Researcher: A glutamate on one helix of our target, Methylobacterium chorismate mutase, meets both an arginine and a lysine from the starting nanobody.

Target: MSQIIVPQQPQDPVAGLVGAQIDALLAELHRKRAELTEQRTGLDRRGPTGDARIDRLNVELGVQISDGLATINQLIEQVETFAIDMTRDLPAA

Starting nanobody: QVQLVETGGGSVQAGDSLTLSCAASERISDSILIGWYRQVPGKEREPVAALRVKLGKINYADSVEGRFTISRDNAKNTMYLRMSSLKPEDTAVYYCAAFRLSSDGIFYYYWGQGTQVTVSS

Modelled complex:
Amino acid sequence: MSQIIVPQQPQDPVAGLVGAQIDALLAELHRKRAELTEQRTGLDRRGPTGDARIDRLNVELGVQISDGLATINQLIEQVETFAIDMTRDLPAA
Amino acid sequence: QVQLVETGGGSVQAGDSLTLSCAASERISDSILIGWYRQVPGKEREPVAALRVKLGKINYADSVEGRFTISRDNAKNTMYLRMSSLKPEDTAVYYCAAFRLSSDGIFYYYWGQGTQVTVSS
């Protein structure tokens, strides 16, 4: 018996609620990541304006967007790891 | 229910290359984690390569890093393990796996049936 199909357990409503909350959080984090990615892309498309004050502000904004993306990626990984750890009891083959 | 089917296993000689495929019945892009595991009889199943799908982050076991490559084709719902510079120590049953949310709101690991890879000296 070399094939393993992980059983579903529909009768644990607390586990189902927690899984749904994790999924909703991941969806929101990915939506925010997409928003920041679009902002960075839009900033990059503008390029230098010739106004030194505006160009300096745009560089600073780009750094802040990149820091935000790094934070969101770390949060996503932490939430994913939490979900994986909650199911660490996978049956051994 | 997600079904995973491995193909591409076989017998090869040390130094050869082999590519394993894993076809999924549902979108692998909906998974949190996909990966390859292997098991030698009498030992526990061990991770070989894993991809955090949404982050694009890949991790390899130390014993295969630089030799094995995990990849995917979302259009074909298929993940791959390209194995090069194979060694007799790579002999095992290889399993693909996906970690994802089921319709009941619970996260599960889904496993394939396994495919044998045998590497002779």
């Amino acid at each position: 018996m070399s094939q393993i199909i992980v059983p579903q357990q529909p009768q644990d409503p607390v586990a189902g609620l927690v899984g749904a909350q994790i999924d909703a959080l991941l969806a929101e984090l990915h939506r925010k990541r997409a928003e920041l990615t679009e902002q960075r892309t839009g900033l990059d498309r503008r390029g230098p304006t010739g106004d030194a004050r505006i160009d300096r502000l745009n560089v600073e904004l780009g750094v802040q967007i990149s820091d935000g993306l790094a934070t969101i990626n770390q949060l996503i990984e932490q939430v994913e790891t939490f979900a994986i750890d909650m199911t660490r009891d996978l049956p051994a083959a | 229910q997600v079904q995973l089917v491995e193909t591409g296993g076989g017998s090869v000689q040390a130094g050869d290359s082999l590519t394993l495929s894993c076809a999924a019945s549902e979108r692998i892009s909906d998974s949190i984690l996909i990966g390859w595991y292997r098991q030698v009889p009498g030992k526990e199943r061990e991770p070989v390569a894993a991809l955090r799908v949404k982050l694009g982050k890949i991790n390899y076991a130390d014993s295969v890093e630089g030799r094995f490559t995990i990849s995917r084709d979302n259009a074909k719902n298929t993940m791959y393990l390209r194995m090069s510079s194979l060694k007799p120590e790579d002999t095992a049953v290889y399993y693909c796996a996906a970690f994802r949310l089921s319709s009941d709101g619970i996260f599960y690991y889904y496993w394939g049936q396994g495919t044998q890879v045998t590497v002779s000296s």

Modeller: That is target Glu77, with numbering sequential along each chain rather than by antibody convention. Every structure and binding effect here is a prediction, not a laboratory observation.

Researcher: What happens when the binder changes Asp104 to Glu and Ile106 to Leu?

Modeller: In CDR3, Asp104 grazes target Gln9 and Gly16, while Ile106 rests against Gln9 and Ala15. The design ranks about level, so the start remains the running best. Glu104 finds no steady partner, Leu106 meets target Ala15 and Gly16, and binder Arg52 loses its Glu77 salt bridge. Both positions appear to tolerate similar side chains.

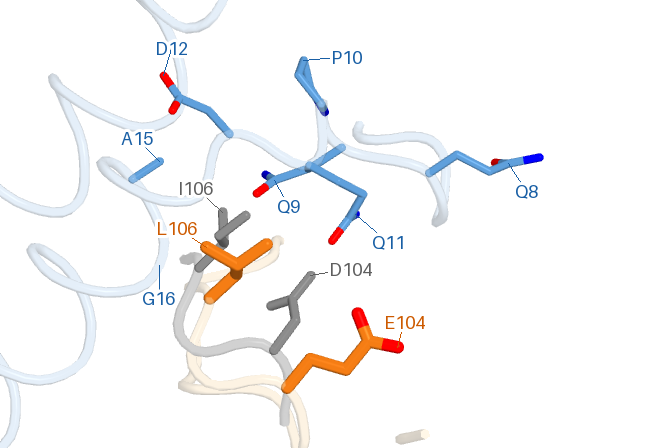
Ile106 to Leu and Asp104 to Glu, old side chains gray and new ones orange, with target Gln9, Ala15 and Gly16 in blue. Here and below, any dashes link polar atoms that lie close in one sampled model; the text goes by what most predictions agree on, which may be fewer bonds.

Researcher: And Phe99 to Met, Asp104 to Asn and Phe107 to Ile, all in CDR3?

Modeller: Phe99 covers target Ala83, Ile84 and Thr87; Phe107 covers Gly19, Ile22 and Ala83. The calculation strongly disfavors this design, leaving no reliable pose. Flat rings may suit the surface around those small glycine and alanine residues.

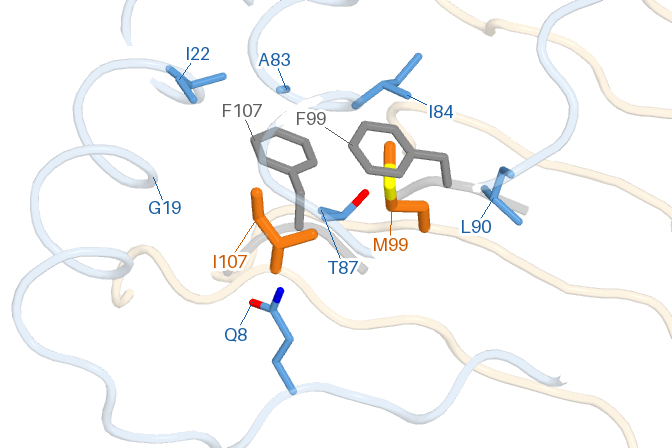
Phe107 to Ile and Phe99 to Met, with target Gly19, Ile22, Ala83 and Ile84.

Researcher: Leu33 to Ile, Ser103 to Thr and Tyr109 to Asp?

Modeller: Leu33 in CDR1 brushes target Ile84. In CDR3, Ser103 has no lasting contact and Tyr109 leans on target Leu90. This ranks far lower, with its placement uncertain. A charge beside leucine could be costly, though no change is isolated.

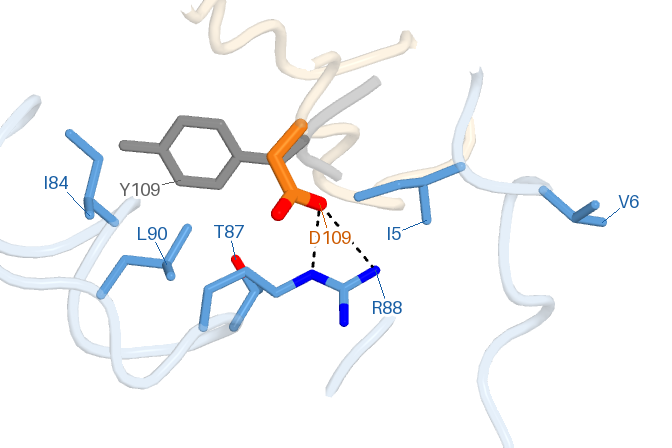
Tyr109 to Asp, with target Ile84, Thr87 and Leu90.

Researcher: In CDR2, what about Arg52 to Asn and Leu55 to Trp?

Modeller: Arg52 forms salt bridges with target Glu77 and Glu80, and hydrogen bonds with Thr81 and the Glu77 backbone. Leu55 lies against target Asn73, Ile76 and Glu77. The pair comes out far behind, without a dependable pose. Short, neutral asparagine probably cannot sustain that network, and tryptophan may crowd the helix.

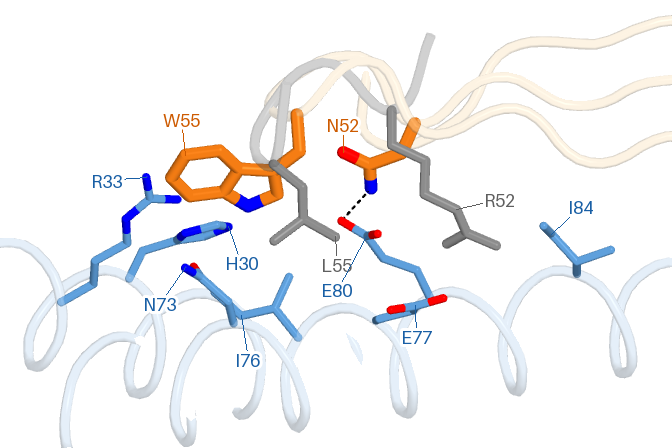
Leu55 to Trp and Arg52 to Asn, with target Asn73, Ile76, Glu77 and Glu80.

Researcher: Leu55 to Phe with Leu101 to Pro?

Modeller: Leu55 sits by target Ile76, and Leu101 in CDR3 touches target Gly19 and Asp23. This is computed to be very unfavorable, and its geometry is unresolved. Proline might distort the loop, or phenylalanine might fit poorly.

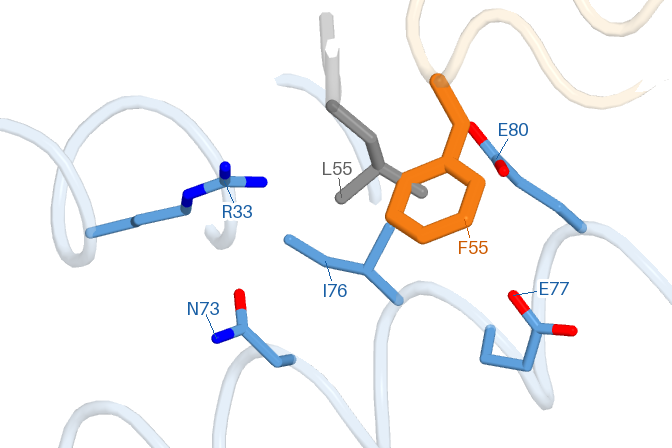
Leu55 to Phe, with target Asn73, Ile76 and Glu77.

Researcher: How about Lys57 to Asn and Tyr108 to Thr?

Modeller: Lys57 in CDR2 makes a salt bridge with target Glu77; Tyr108 in CDR3 lies against target Pro7 and Gln9. The design falls far behind in the prediction, with no trustworthy placement. Removing a positive charge beside the acidic helix is one plausible cause.

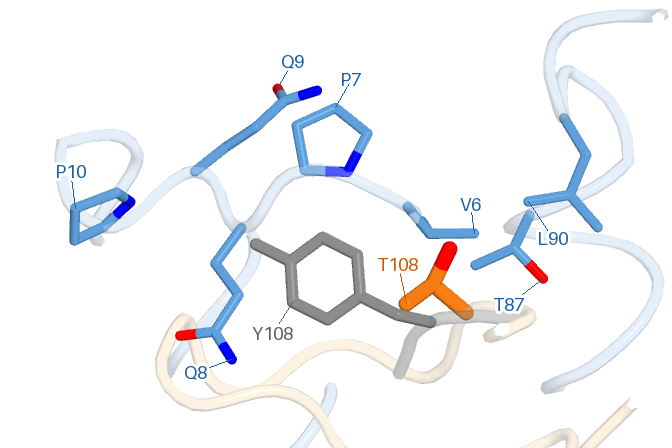
Tyr108 to Thr, overlaid on the earlier pose, with target Pro7 and Gln9.

Researcher: Lys57 to Met, Phe107 to Trp and Tyr108 to Val?

Modeller: The originals touch target Glu77, Ile22 and Pro7, respectively, among their partners. This is heavily disfavored, and the new contacts are uncertain. Methionine cannot form the salt bridge, and tryptophan may be too bulky between the helices.

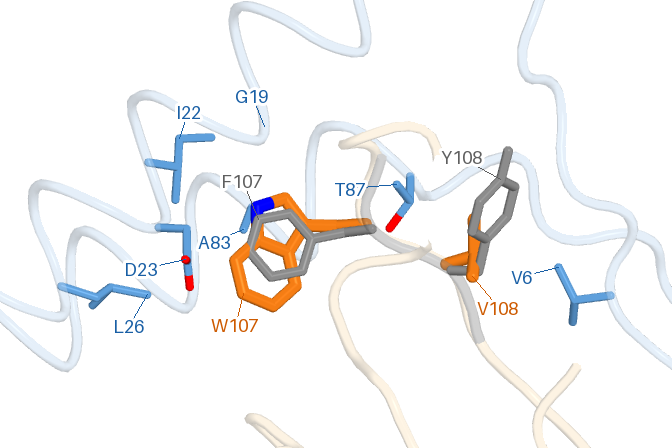
Phe107 to Trp and Tyr108 to Val, overlaid on the earlier pose, with target Gly19, Ile22 and Ala83.

Researcher: What of Arg52 to Lys, Phe99 to Tyr and Tyr110 to Trp?

Modeller: Arg52 engages the target glutamates, Phe99 covers the Ile84 patch, and Tyr110 in CDR3 skims target Val6. The design ranks much lower and has no settled pose. Lysine keeps the charge but may miss arginine's spread of hydrogen bonds; the larger aromatics could also contribute.

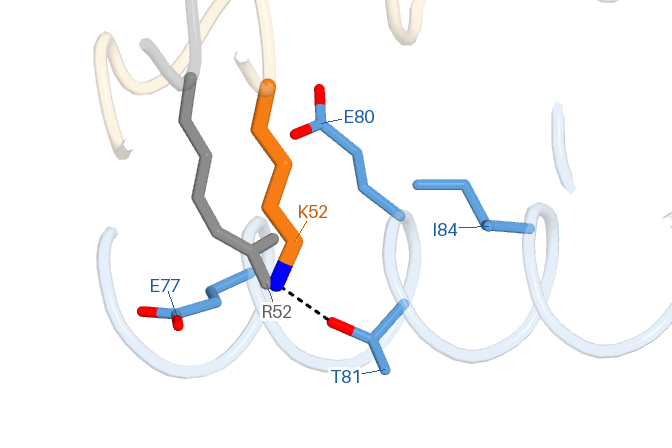
Arg52 to Lys, with target Glu77, Glu80 and Thr81.

Researcher: And Arg52 to Lys alongside Leu33 to Met and Tyr108 to Arg?

Modeller: Besides Arg52's network, this involves Leu33's faint touch on target Ile84 and Tyr108's contact with Pro7 and Gln9. It comes out far behind, again without a credible pose. The recurrence casts suspicion on Lys52, although it never appears alone.

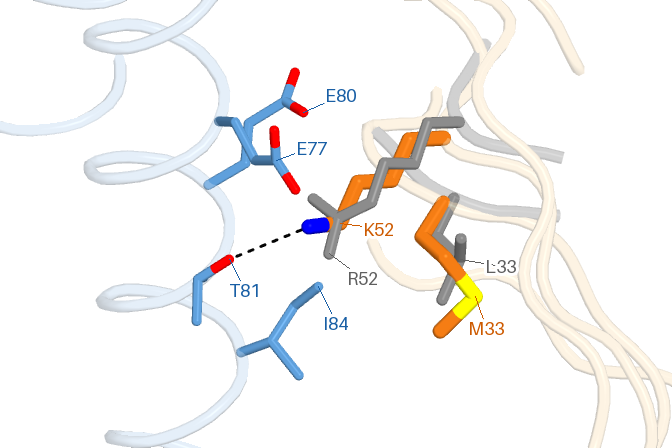
Arg52 to Lys and Leu33 to Met, with target Glu77, Glu80 and Ile84.

Researcher: Ile32 to Met, Leu33 to Ile and Tyr108 to Ser?

Modeller: Ile32 in CDR1 sits against target Leu26 and Glu80; the others lie by target Ile84 and Pro7, respectively. The calculation strongly disfavors the combination. No reliable arrangement emerges, so contacts cannot explain why.

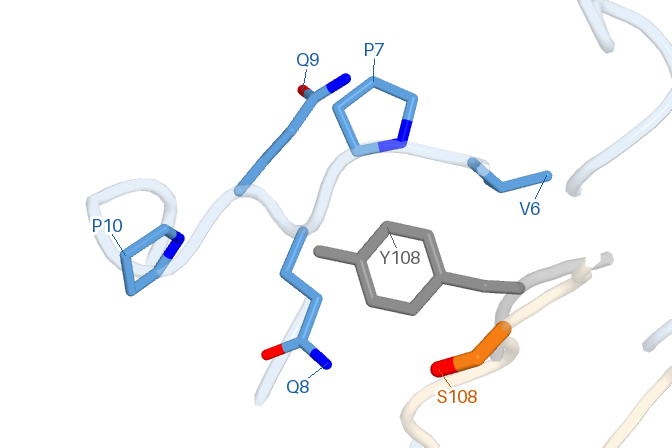
Tyr108 to Ser, overlaid on the earlier pose, with target Pro7 and Gln9.

Researcher: Leu55 to Met and Tyr109 to Phe?

Modeller: Leu55 meets target Asn73, Ile76 and Glu77, and Tyr109 meets Leu90. This ranks lower, with its placement in doubt. Both replacements are hydrophobic, so leucine's branched shape or tyrosine's hydroxyl may matter.

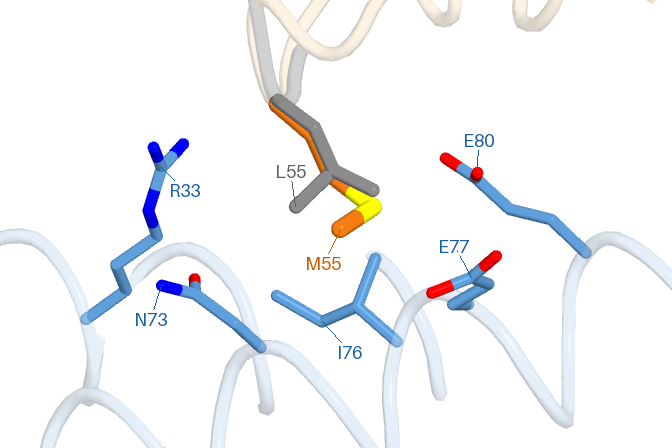
Leu55 to Met, with target Asn73, Ile76 and Glu77.

Researcher: How do Arg52 to His, Gly105 to Asp and Tyr109 to Pro fare?

Modeller: Arg52 bridges the target glutamates, Tyr109 touches target Leu90, and Gly105 in CDR3 skirts target Ala15, Gly16, Gly19 and Ala20. The set is computed to be highly unfavorable, with no clear pose. Histidine probably lacks the necessary reach and charge, while aspartate and proline could disturb CDR3.

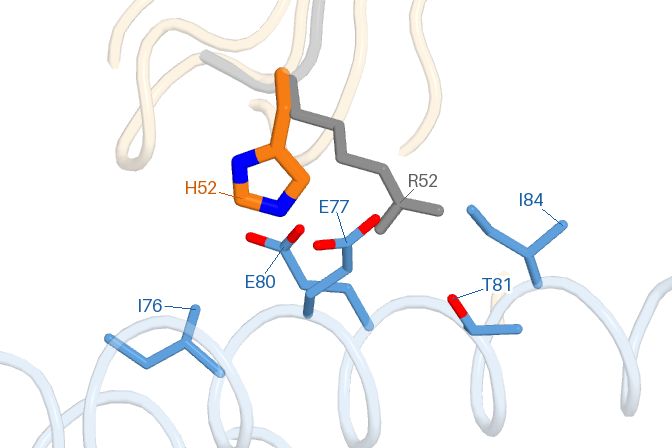
Arg52 to His, overlaid on the earlier pose, with target Glu77, Glu80 and Thr81.

Researcher: Phe99 to Leu, Leu101 to Phe and Ile106 to Pro?

Modeller: Phe99 covers target Ala83, Ile84 and Thr87, Leu101 meets Gly19 and Asp23, and Ile106 meets Gln9 and Ala15. The design ranks below the running best, still the start. Phe101 adds target Ala20, but Leu99 loses Ala83 and Pro106 only grazes Gly19. Binder Tyr109 gains target Thr87, while Arg52's Glu77 salt bridge and framework Trp111's contact with target Ile4 disappear. The lost packing may outweigh the gains.

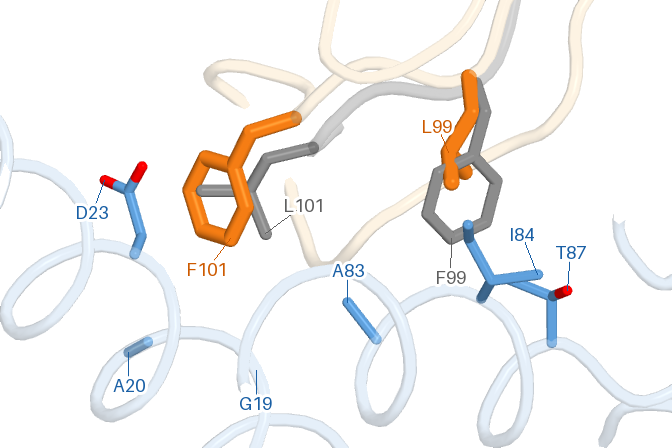
Phe99 to Leu and Leu101 to Phe, with target Gly19, Ala20, Ala83 and Ile84.

Researcher: Phe107 to Tyr and Tyr108 to Arg?

Modeller: Phe107 rests on target Gly19, Ile22 and Ala83, and Tyr108 on Pro7 and Gln9. The calculation favors this pair, which becomes the running best. Tyr107 keeps the ring's partners, and Arg108 has no steady contact. Binder Arg52 loses its packing and salt bridge with target Glu77, and Trp111 leaves Ile4. These contacts do not explain the gain, but Tyr108 appears dispensable here.

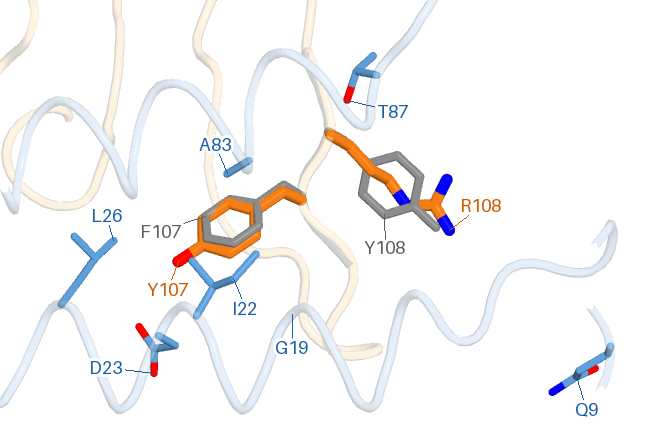
Phe107 to Tyr and Tyr108 to Arg, with target Gln9, Gly19, Ile22 and Asp23.

Researcher: Building on that, Ile32 to Arg, Leu33 to Val and Lys54 to Leu?

Modeller: Ile32 touches target Leu26 and Glu80, and Leu33 brushes Ile84. Lys54 in CDR2 lies on target His30, its backbone hydrogen-bonded to target Arg33. This comes out ahead, and all three changes join the running best.

The pose shifts. Arg32 keeps Leu26 and forms a salt bridge with target Asp23, which also gains a hydrogen bond from binder Tyr107. Leu54 retains the lysine's contacts and adds target Leu26 and Ile76. Val33 still only brushes Ile84, and binder Trp111 loses contact with target Leu90. Pairing the aspartate and covering hydrophobic surface plausibly both help, though their shares cannot be separated.

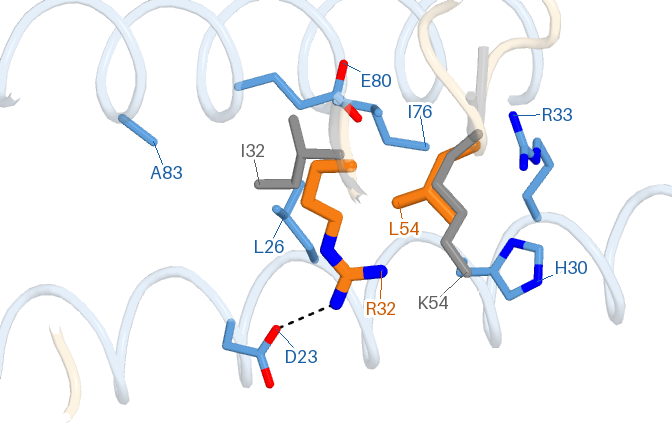
Lys54 to Leu and Ile32 to Arg, with target Asp23, Leu26, His30 and Ile76.

Researcher: Then Arg32 to Asn, Tyr107 to Ile and Tyr109 to Trp?

Modeller: Arg32 and Tyr107 both engage target Asp23, while Tyr109 now skims Ile84. The design ranks far below the running best. In a shifted pose, Asn32 only grazes target Leu26 and Glu80, Ile107 meets Gly19, Met86 and Thr87, and Trp109 rests on Ile84. Binder Arg52 regains its Glu77 salt bridge and Leu101 gains Ile22, but Leu54 loses Leu26. Giving up both polar links to Asp23 likely costs more than the new contacts return.

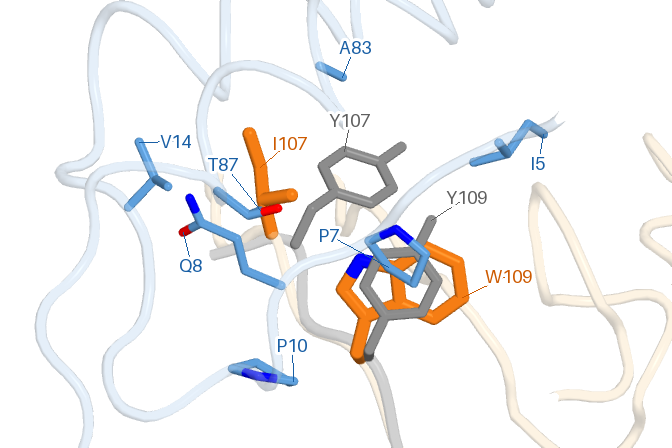
Tyr107 to Ile and Tyr109 to Trp, the old binder overlaid on the new pose, with target Pro7, Ala83 and Thr87.

Researcher: Which design is best overall?

Modeller: The one carrying Arg32, Val33, Leu54, Tyr107 and Arg108. It ranks far above the start, with moderate confidence in its predicted interface.

Its sequence: QVQLVETGGGSVQAGDSLTLSCAASERISDSRVIGWYRQVPGKEREPVAALRVLLGKINYADSVEGRFTISRDNAKNTMYLRMSSLKPEDTAVYYCAAFRLSSDGIYRYYWGQGTQVTVSS

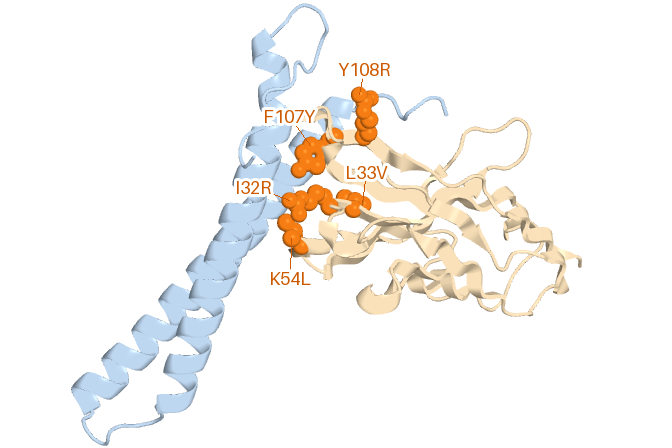
The final complex, target pale blue and binder pale orange, with side chains that differ from the start as orange spheres.

Researcher: What does this target want from a binder?

Modeller: The predictions favor positive partners for the target's acids: binder Arg32 for Asp23, Lys57 for Glu77, and Arg52 for Glu80, with hydrogen bonds to Thr81 and the Glu77 backbone. They also favor leucines at binder positions 54, 55 and 101 against the helices, Phe99 over target Ala83 and Ile84, and Tyr107 covering target Gly19 and Ile22 while hydrogen-bonding to Asp23.

They suggest avoiding replacements for binder Arg52 or Leu55, a neutral residue at 57, loss of the rings at 99 or 107, tryptophan at 107, and prolines in CDR3. Since every change comes with companions, each preference remains an inference.